A protein surface that mixes acidic and basic side chains with nonpolar patches poses a problem of placement: a binder must cover the nonpolar parts without stranding a charge or setting it against its own kind. The largely helical site examined here, on the CRISPR-associated endoribonuclease Cas2 from Actinomycetaceae, was such a surface, and the binder was a nanobody. All structures and outcomes were computed, with a prediction rather than an experiment deciding each comparison.

Target sequence: MALDAIIAYDIASNRRRTRIAALLEGWGFRIQESVFQLSVSQAELAEIQRQLQELIVESDDVIHIYRLCRSCANGIVVLGTAPTIHDRGLYLGVW

Starting nanobody: DVQLQASGGGSVQAGGSLRLSCVASQNIVDFLLMGWYRQVPGSQRERVALIAGSFISYAGSVEGRFTISRDNAKNSIYLQMNNLKPEDSAVYYCRAVGDRSYWGQGTQVTVSS

The predicted pose of the binder on its target:
Amino acid sequence: MALDAIIAYDIASNRRRTRIAALLEGWGFRIQESVFQLSVSQAELAEIQRQLQELIVESDDVIHIYRLCRSCANGIVVLGTAPTIHDRGLYLGVW
Amino acid sequence: DVQLQASGGGSVQAGGSLRLSCVASQNIVDFLLMGWYRQVPGSQRERVALIAGSFISYAGSVEGRFTISRDNAKNSIYLQMNNLKPEDSAVYYCRAVGDRSYWGQGTQVTVSS
């Protein structure tokens, strides 16, 4: 049965951060600069967690994983439509 | 840079089979994850099948009908698609995750009734 998860990370190394982001893009969608939303099974989330553990340096990095029920995920509210500074810096004032 | 070449698409009657291939330009053991995604025009790409180390994941709509496999010697992954249905019609993309995401060019699969 699928569940929703929010994964937020603060990674000290650019290389490790890029690898973590690419991994999470394989499973879900970026919703903010260092935040992803996933819709995965419990077994898939466990595997994602194992992969993340292998990629981080525990003394330097931190990852939070928030598991959401389906109705809670459906209640997520998004305010604003601005692109992130990283991905869409060229969207200054367009629309 | 990493290149992925997808092939094996085509037209087939419902109930038929196709096998997709994706060849990478580097050793695939170095990727964190590889897999297949599909997209129907006007919709977002959806996961179909993923392989990460020994872990394999399928979308519910294809489980039992599709099989992902990996051949490290040929730097390739495959998607064996059996008992195809019209709703499986899409452009299929392979993806590899290493230092970043890499995408293949896509291969069209068309299943007619």
């Amino acid at each position: 049965m699928a569940l929703d998860a929010i994964i937020a990370y603060d990674i000290a190394s650019n290389r490790r951060r890029t690898r973590i982001a690419a991994l999470l893009e394989g499973w879900g969608f970026r919703i903010q600069e260092s935040v992803f939303q996933l819709s995965v099974s419990q077994a898939e989330l466990a595997e994602i967690q194992r992969q993340l553990q292998e990629l981080i340096v525990e003394s330097d990095d931190v990852i939070h994983i928030y598991r959401l029920c389906r109705s809670c995920a459906n209640g997520i509210v998004v305010l604003g439509t601005a692109p992130t500074i990283h991905d869409r810096g060229l969207y200054l004032g367009v629309w | 840079d990493v290149q992925l070449q997808a092939s094996g698409g085509g037209s087939v009657q419902a109930g038929g089979s196709l096998r997709l291939s994706c060849v990478a330009s580097q050793n695939i053991v170095d990727f964190l994850l590889m897999g297949w995604y599909r997209q129907v025009p006007g919709s977002q790409r959806e996961r179909v099948a993923l392989i990460a180390g020994s872990f394999i994941s399928y979308a519910g709509s294809v489980e039992g009908r599709f099989t992902i496999s990996r051949d490290n010697a040929k730097n390739s992954i495959y998607l064996q698609m059996n008992n195809l249905k019209p709703e499986d019609s899409a452009v299929y993309y392979c993806r590899a995750v290493g230092d970043r995401s890499y995408w293949g060019q896509g291969t069209q699969v068309t299943v007619s009734s």

Residues were numbered sequentially along each chain, not by an antibody scheme. In the starting model, binder L33 (CDR1), R47 (framework), and L50, F55 and S57 (CDR2) gathered around target W27. Binder L32 met target Q51 and L55, while in CDR3, R95 paired with target E25 and D99 with target R15. Each round made swaps in the binder on top of the best design so far, called the reference.

In round 1, due to L33E and D99F, the predicted interaction was undermined. In CDR1, E33 replaced leucine's nonpolar contact with target W27 by a hydrogen bond. In CDR3, F99 lay against target R15 and T18 but could not form aspartate's salt bridge. Binder F55 and S57 also came away from W27, and L32 lost its backbone hydrogen bond to target Q51. Either swap could have been responsible, and neither was kept.

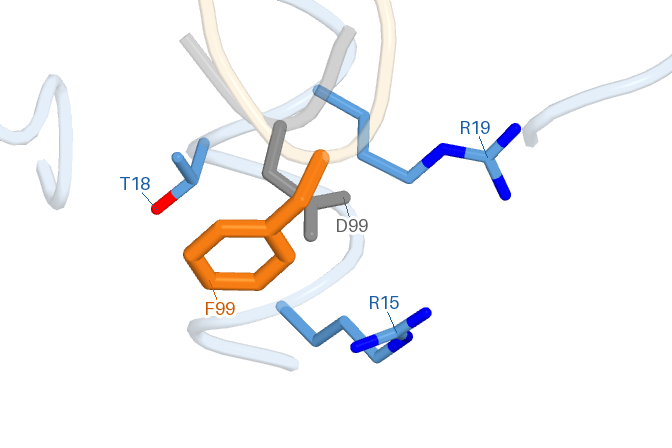
D99F beside target R15, T18 and R19, with the old side chain in gray, the new one in orange and target residues in blue. Dashes in these pictures mark polar contacts in a single prediction; the description keeps to bonds found in a majority of the models.

Round 2 combined L32E, F55Y, V97I and S101E: predicted binding deteriorated sharply versus the reference. The variant could not be placed reliably, so its contacts were unknown. Previously, binder L32 had rested on target L55, F55 on target W27, A43, E44 and E47, and V97 on target A22, while S101 had grazed target A22 and E25. New acids near a leucine and a glutamate might have been unfavorable, but no single cause could be assigned.

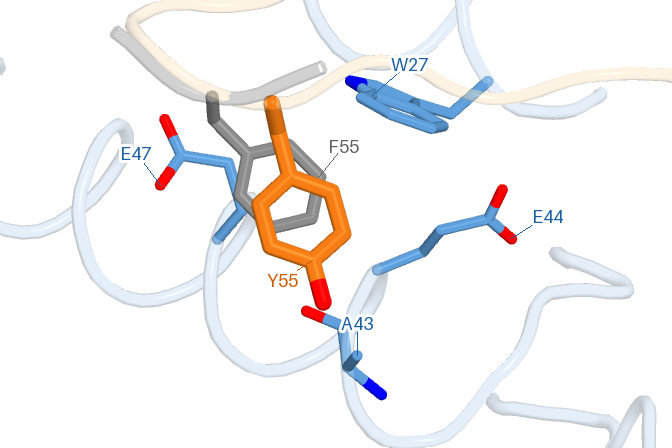
F55Y with target W27, A43, E44 and E47.

In round 3, model output for L33E, S57Q, Y58R and D99H indicated severely impaired binding, again without a trustworthy arrangement of the complex. The swaps altered both L33 and S57 beside target W27, put arginine where Y58 had skimmed target E44, and removed the acid facing target R15. Their effects could not be separated, and the starting design remained the reference.

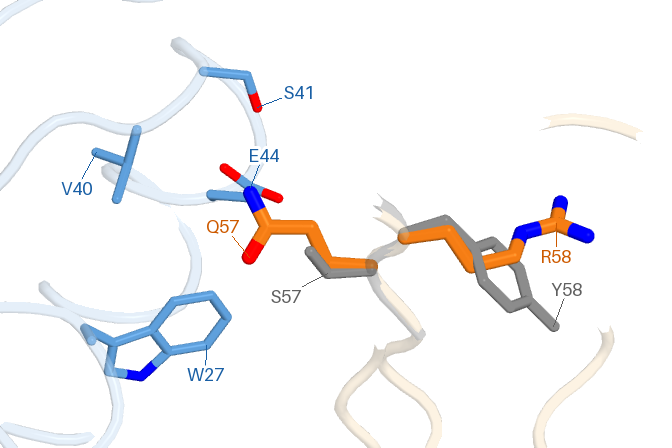
S57Q and Y58R, laid onto the earlier design's pose, with target W27, V40, S41 and E44.

In terms of predicted binding, L32V with D99G in round 4 was a step backward. The shorter V32 only brushed target L23 and Q51, losing the contact with target L55 and the backbone hydrogen bond to Q51. G99 sat loosely near target T18 and R19, with no side chain to pair with R15. Both positions thus gave up an interaction, which plausibly explained the decline.

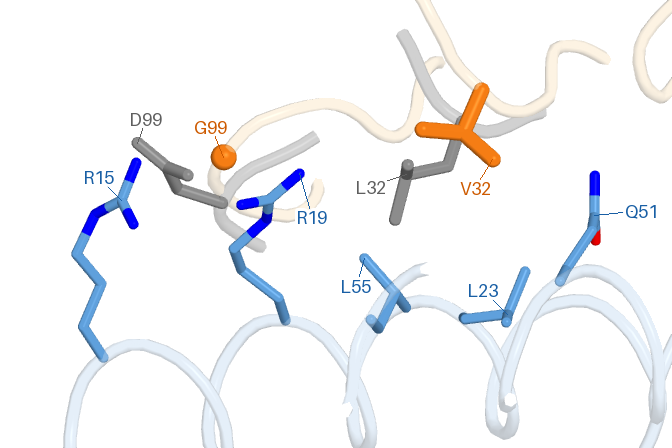
L32V and D99G with target R15, R19, L23, Q51 and L55.

Introduced alone in round 5, S57I gave a predicted affinity that was severely compromised. This CDR2 serine had fitted against target W27 and E44 and hydrogen-bonded to E44. The variant yielded no dependable pose, but isoleucine is bulkier and lacks a hydroxyl, so crowding or the lost hydrogen bond could have been the cause.

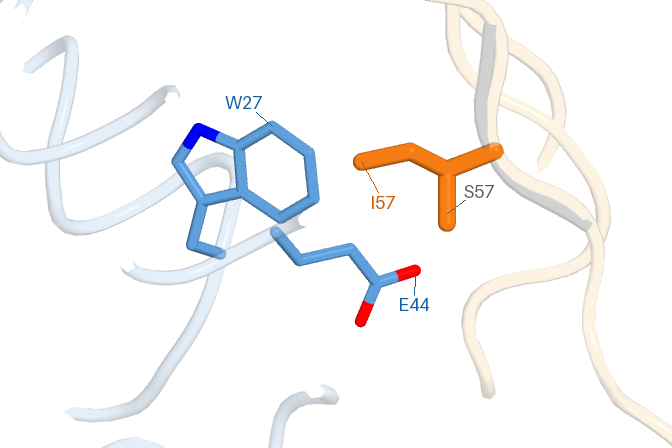
S57I, laid onto the earlier design's pose, with target W27 and E44.

In round 6, due to D99E, the predicted interaction was reinforced. Aspartate had formed a salt bridge with target R15, whereas glutamate reached both R15 and R19, a helical turn apart. The extra methylene probably carried the same charge to a better position against this basic patch, a reading consistent with the poorer variants that had lacked an acid here. E99 was carried forward.

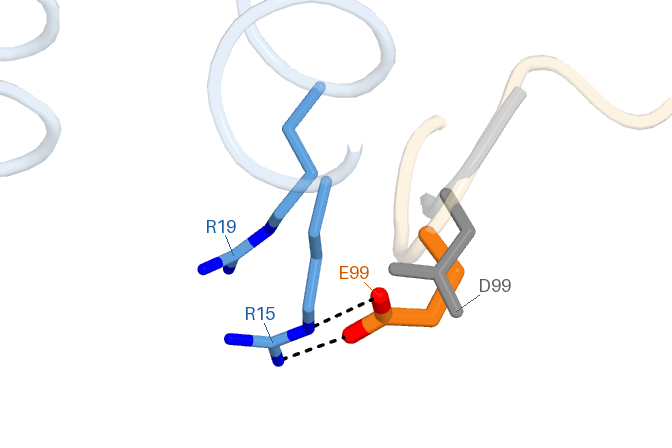
D99E with target R15 and R19.

Round 7 paired G53D with S101G: predicted binding improved over the reference. Position 53 in CDR2 had no persistent target contact before or after. In CDR3, G101 retained serine's marginal contact with target A22 but not with E25. Elsewhere, binder L33 gained contact with target L23, and R95 lost its hydrogen bond to the backbone of target E25. These shifts did not clearly explain the gain. Both swaps entered the reference.

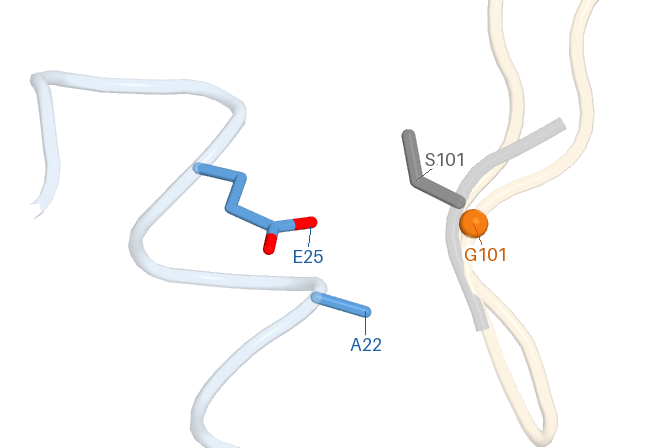
S101G with target A22 and E25.

In round 8, model output for D53L, Y58F, R95L and V97A showed essentially unaltered binding. L95 merely grazed target G26, giving up arginine's salt bridge to target E25 and its hydrogen bond to the backbone of target A22. A97 still met A22 but no longer target L23, while positions 53 and 58 stayed peripheral. New contacts from binder L32 to target L23 and from L33 to target G26 may have compensated. R95 was therefore replaceable in this combination, though the swaps were not kept.

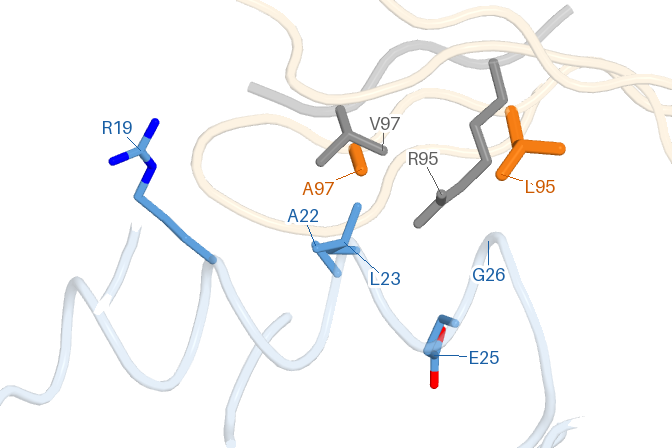
V97A and R95L with target R19, A22, L23, E25 and G26.

In terms of predicted binding, the round 9 set of V29L, L33S, A52T and R100K was an improvement. In CDR2, alanine had only skirted target E47 and Q51, whereas T52 settled against both and hydrogen-bonded to E47. Threonine offers a hydroxyl and a methyl on a compact frame, making it a plausible but unisolated source of the gain. S33 gave up leucine's contacts with target L23 and W27, position 29 stayed off the target, and position 100 remained marginal.

All four swaps were carried forward. In this new reference, binder D53 lay near the similarly charged target E47 but formed a salt bridge with target R50, to which binder S54 also hydrogen-bonded.

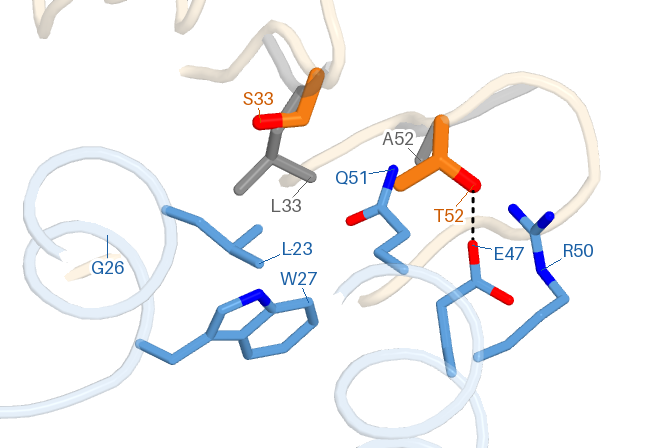
A52T and L33S with target L23, G26, W27, E47, R50 and Q51.

Introduced together in round 10, T52N and R95W gave a predicted affinity that was heavily compromised. N52 preserved the hydrogen bond to target E47 but not threonine's close fit against E47 and Q51, and binder D53 parted from target R50. W95 lay on target G26 in place of arginine's interactions with A22 and E25. A new hydrogen bond from binder Q44 to the backbone of target G89 evidently did not offset these losses.

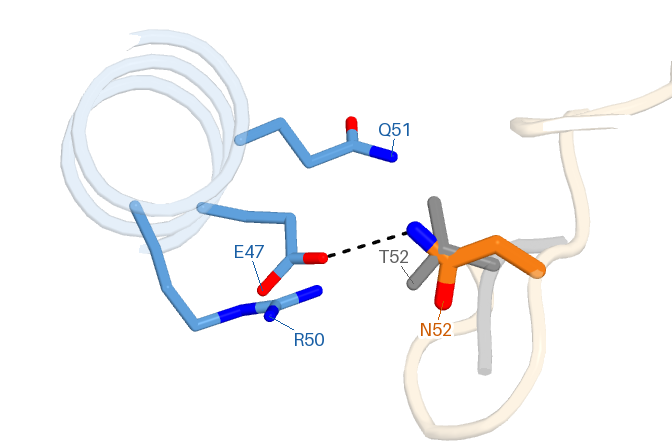
T52N with target E47, R50 and Q51.

In round 11, due to S57W, the predicted interaction was strongly undermined. Like serine, tryptophan contacted target W27 and E44 and hydrogen-bonded to E44, but binder T52 no longer sat snugly against target E47 and Q51. The large ring probably displaced the neighboring part of CDR2. Taken with S57I, this suggested that position 57 had little room for bulk, even when a hydrogen bond survived.

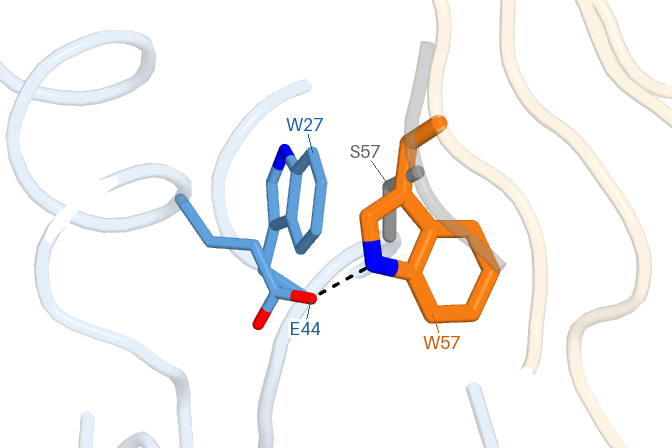
S57W with target W27 and E44.

Round 12 brought L32V, T52H, D53Q and R95N: predicted binding deteriorated greatly, and the nanobody adopted a different pose. V32 moved from target Q51 and L55 to G26, and H52 from target E47 and Q51 to W27. Q53 and N95 found no lasting partners, so the salt bridges to target R50 and E25 disappeared. With the whole binder shifted, the loss could not be traced to any one swap.

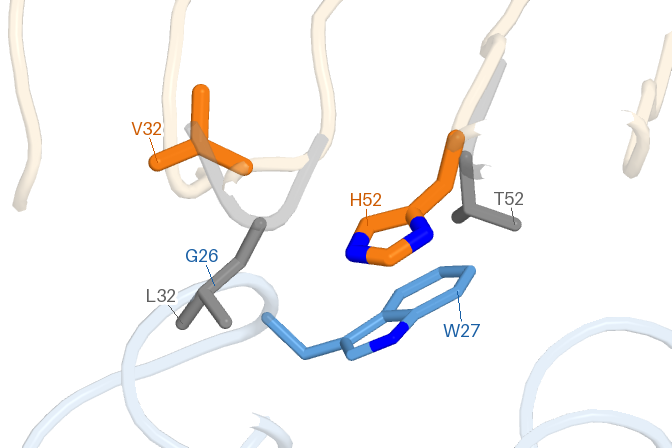
T52H and L32V with target G26 and W27, the old binder laid onto the new pose.

In round 13, model output for L32S, T52M, D53G and Y58H pointed to greatly impaired binding. S32 lost target L55 and kept only a glancing contact with Q51. M52 spread across target W27, E47 and Q51 without threonine's hydrogen bond, and H58 stayed at the fringe of target E44. Target R50 lost its bonds to both binder D53 and S54, and binder R47 moved its hydrogen bond from the backbone of target W27 to that of S39. Methionine's broader coverage apparently could not make up for the combined losses.

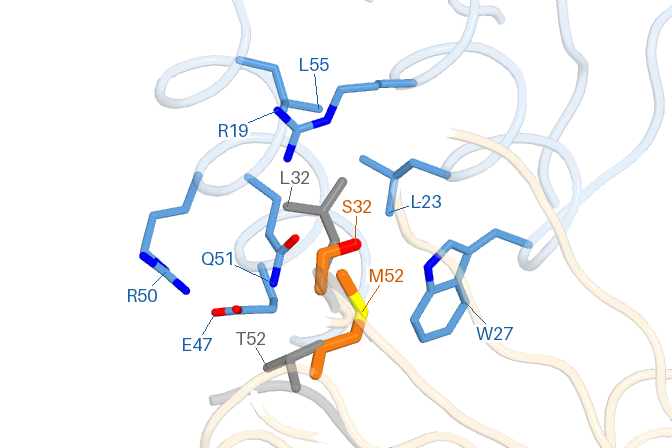
T52M and L32S with target R19, L23, W27, E47, R50, Q51 and L55.

In terms of predicted binding, K100T in round 14 was neither a gain nor a loss. Both lysine and threonine only brushed target T18 and A22, suggesting that length and charge mattered little at this edge of CDR3. The reference retained K100.

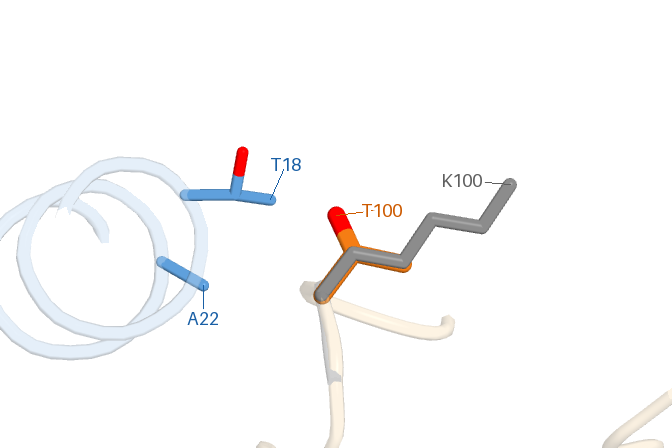
K100T with target T18 and A22.

Introduced in round 15, F55E and R95T gave a predicted affinity that was badly compromised. Binder E55 still touched target A43 and E47 but left E44, and it put a negative charge into an already acidic patch where phenylalanine had been neutral. T95 made no stable contact. Binder T52 slipped from target Q51 and D53 from target R50, although binder Y37 and S54 gained hydrogen bonds to the target's E25 backbone and E47, respectively. Repulsion was a likely contributor, but was not tested apart from the loss of R95.

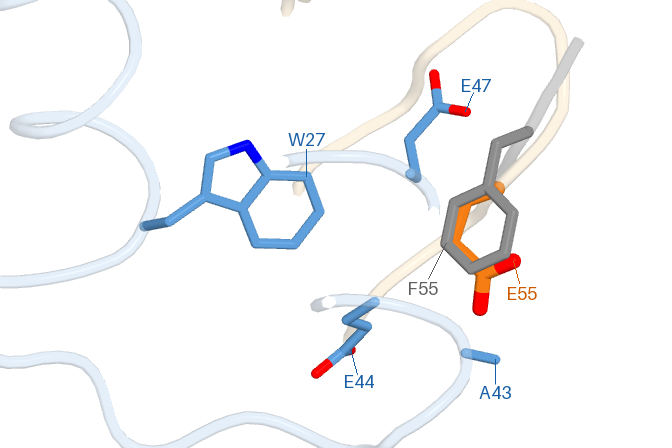
F55E with target W27, A43, E44 and E47.

In round 16, due to V97I, the predicted interaction was weakened. Valine had nestled against target A22 and L23, whereas the larger isoleucine engaged only A22. Binder G98 gained a backbone hydrogen bond to target R19, but R95 fitted less closely against target E25 and T52 drew away from target Q51. The added methylene seemed to disturb a tight fit, in keeping with the tolerance of alanine within the round 8 combination.

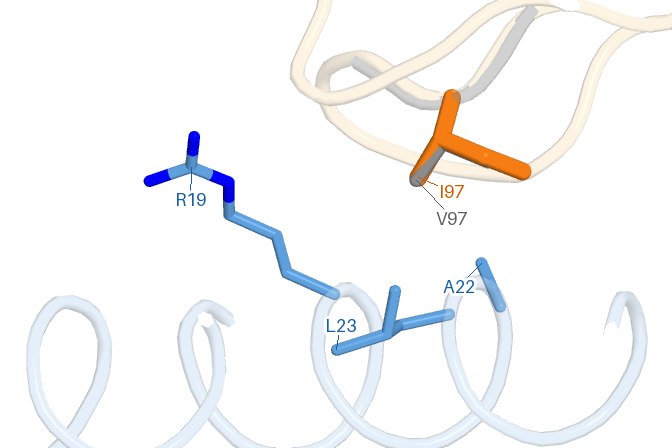
V97I with target R19, A22 and L23.

Round 17 combined L32F, S57T, R95L and G98S: predicted binding deteriorated steeply versus the reference. F32 kept leucine's interactions with target Q51 and L55 and also reached R19. T57 reproduced serine's contacts, and S98, like glycine, only skimmed R19. Binder F55 regained target W27, and E99 recovered a salt bridge to R19 that had lapsed in the reference. Against this, L95 lost arginine's bonds to target A22 and E25, and T52 loosened from Q51. Since R95L had been tolerated in round 8, the contacts did not fully explain so large a drop.

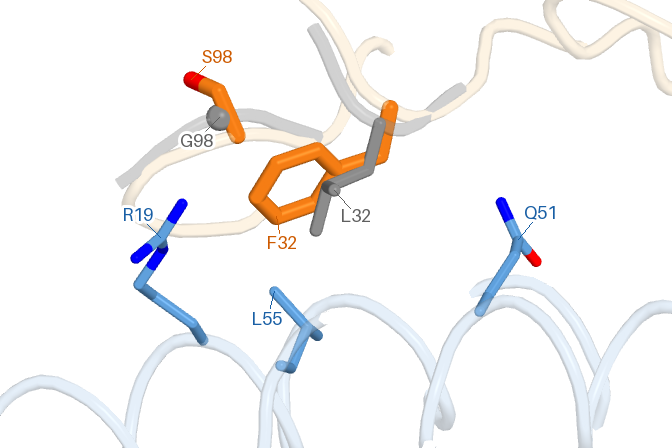
L32F and G98S with target R19, Q51 and L55.

The best design overall was that of round 9, carrying V29L, L33S, A52T, G53D, D99E, R100K and S101G. Its interface was modelled with confidence, and its predicted binding was far better than that of the starting nanobody.

Final nanobody: DVQLQASGGGSVQAGGSLRLSCVASQNILDFLSMGWYRQVPGSQRERVALITDSFISYAGSVEGRFTISRDNAKNSIYLQMNNLKPEDSAVYYCRAVGEKGYWGQGTQVTVSS

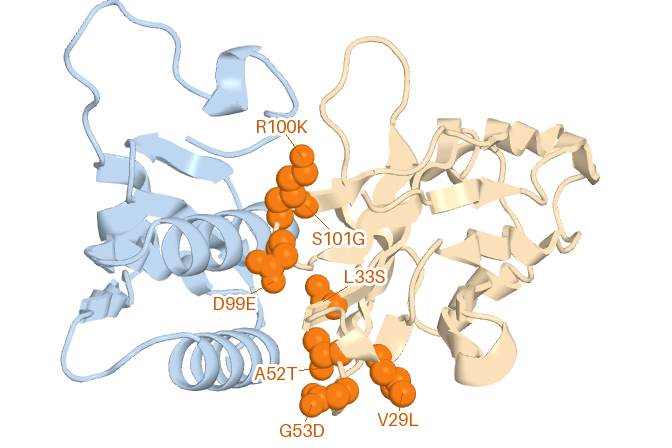
The whole final complex, with the target in pale blue, the binder in pale orange and the side chains that differ from the start as orange spheres.

The predictions favored a binder that surrounded target W27 with R47, L50 and a small serine at position 57, whose hydroxyl also served target E44. Nearby, they favored a neutral aromatic residue at binder position 55 over target A43, E44 and E47, a compact hydrogen-bonding threonine at 52 against target E47 and Q51, and leucine at 32 against target L55, although these three preferences rested on combined swaps. Framework residues Y37 and W103, never varied, completed the interface at target G26 and at target L90 and L92.

The favored design also matched the target's charges, with binder E99 facing R15, R95 facing E25 and D53 facing R50. Of these, only glutamate at 99 was supported by a swap made alone, and R95 and D53 were replaceable in one combination. Binder position 97 suited a side chain no larger than valine against target A22 and L23, while position 100 was permissive. The predictions argued most directly against added bulk at 57 and 97, and more tentatively against an acid at 55, removal of the acid at 99, and changes that drew T52 away from target Q51.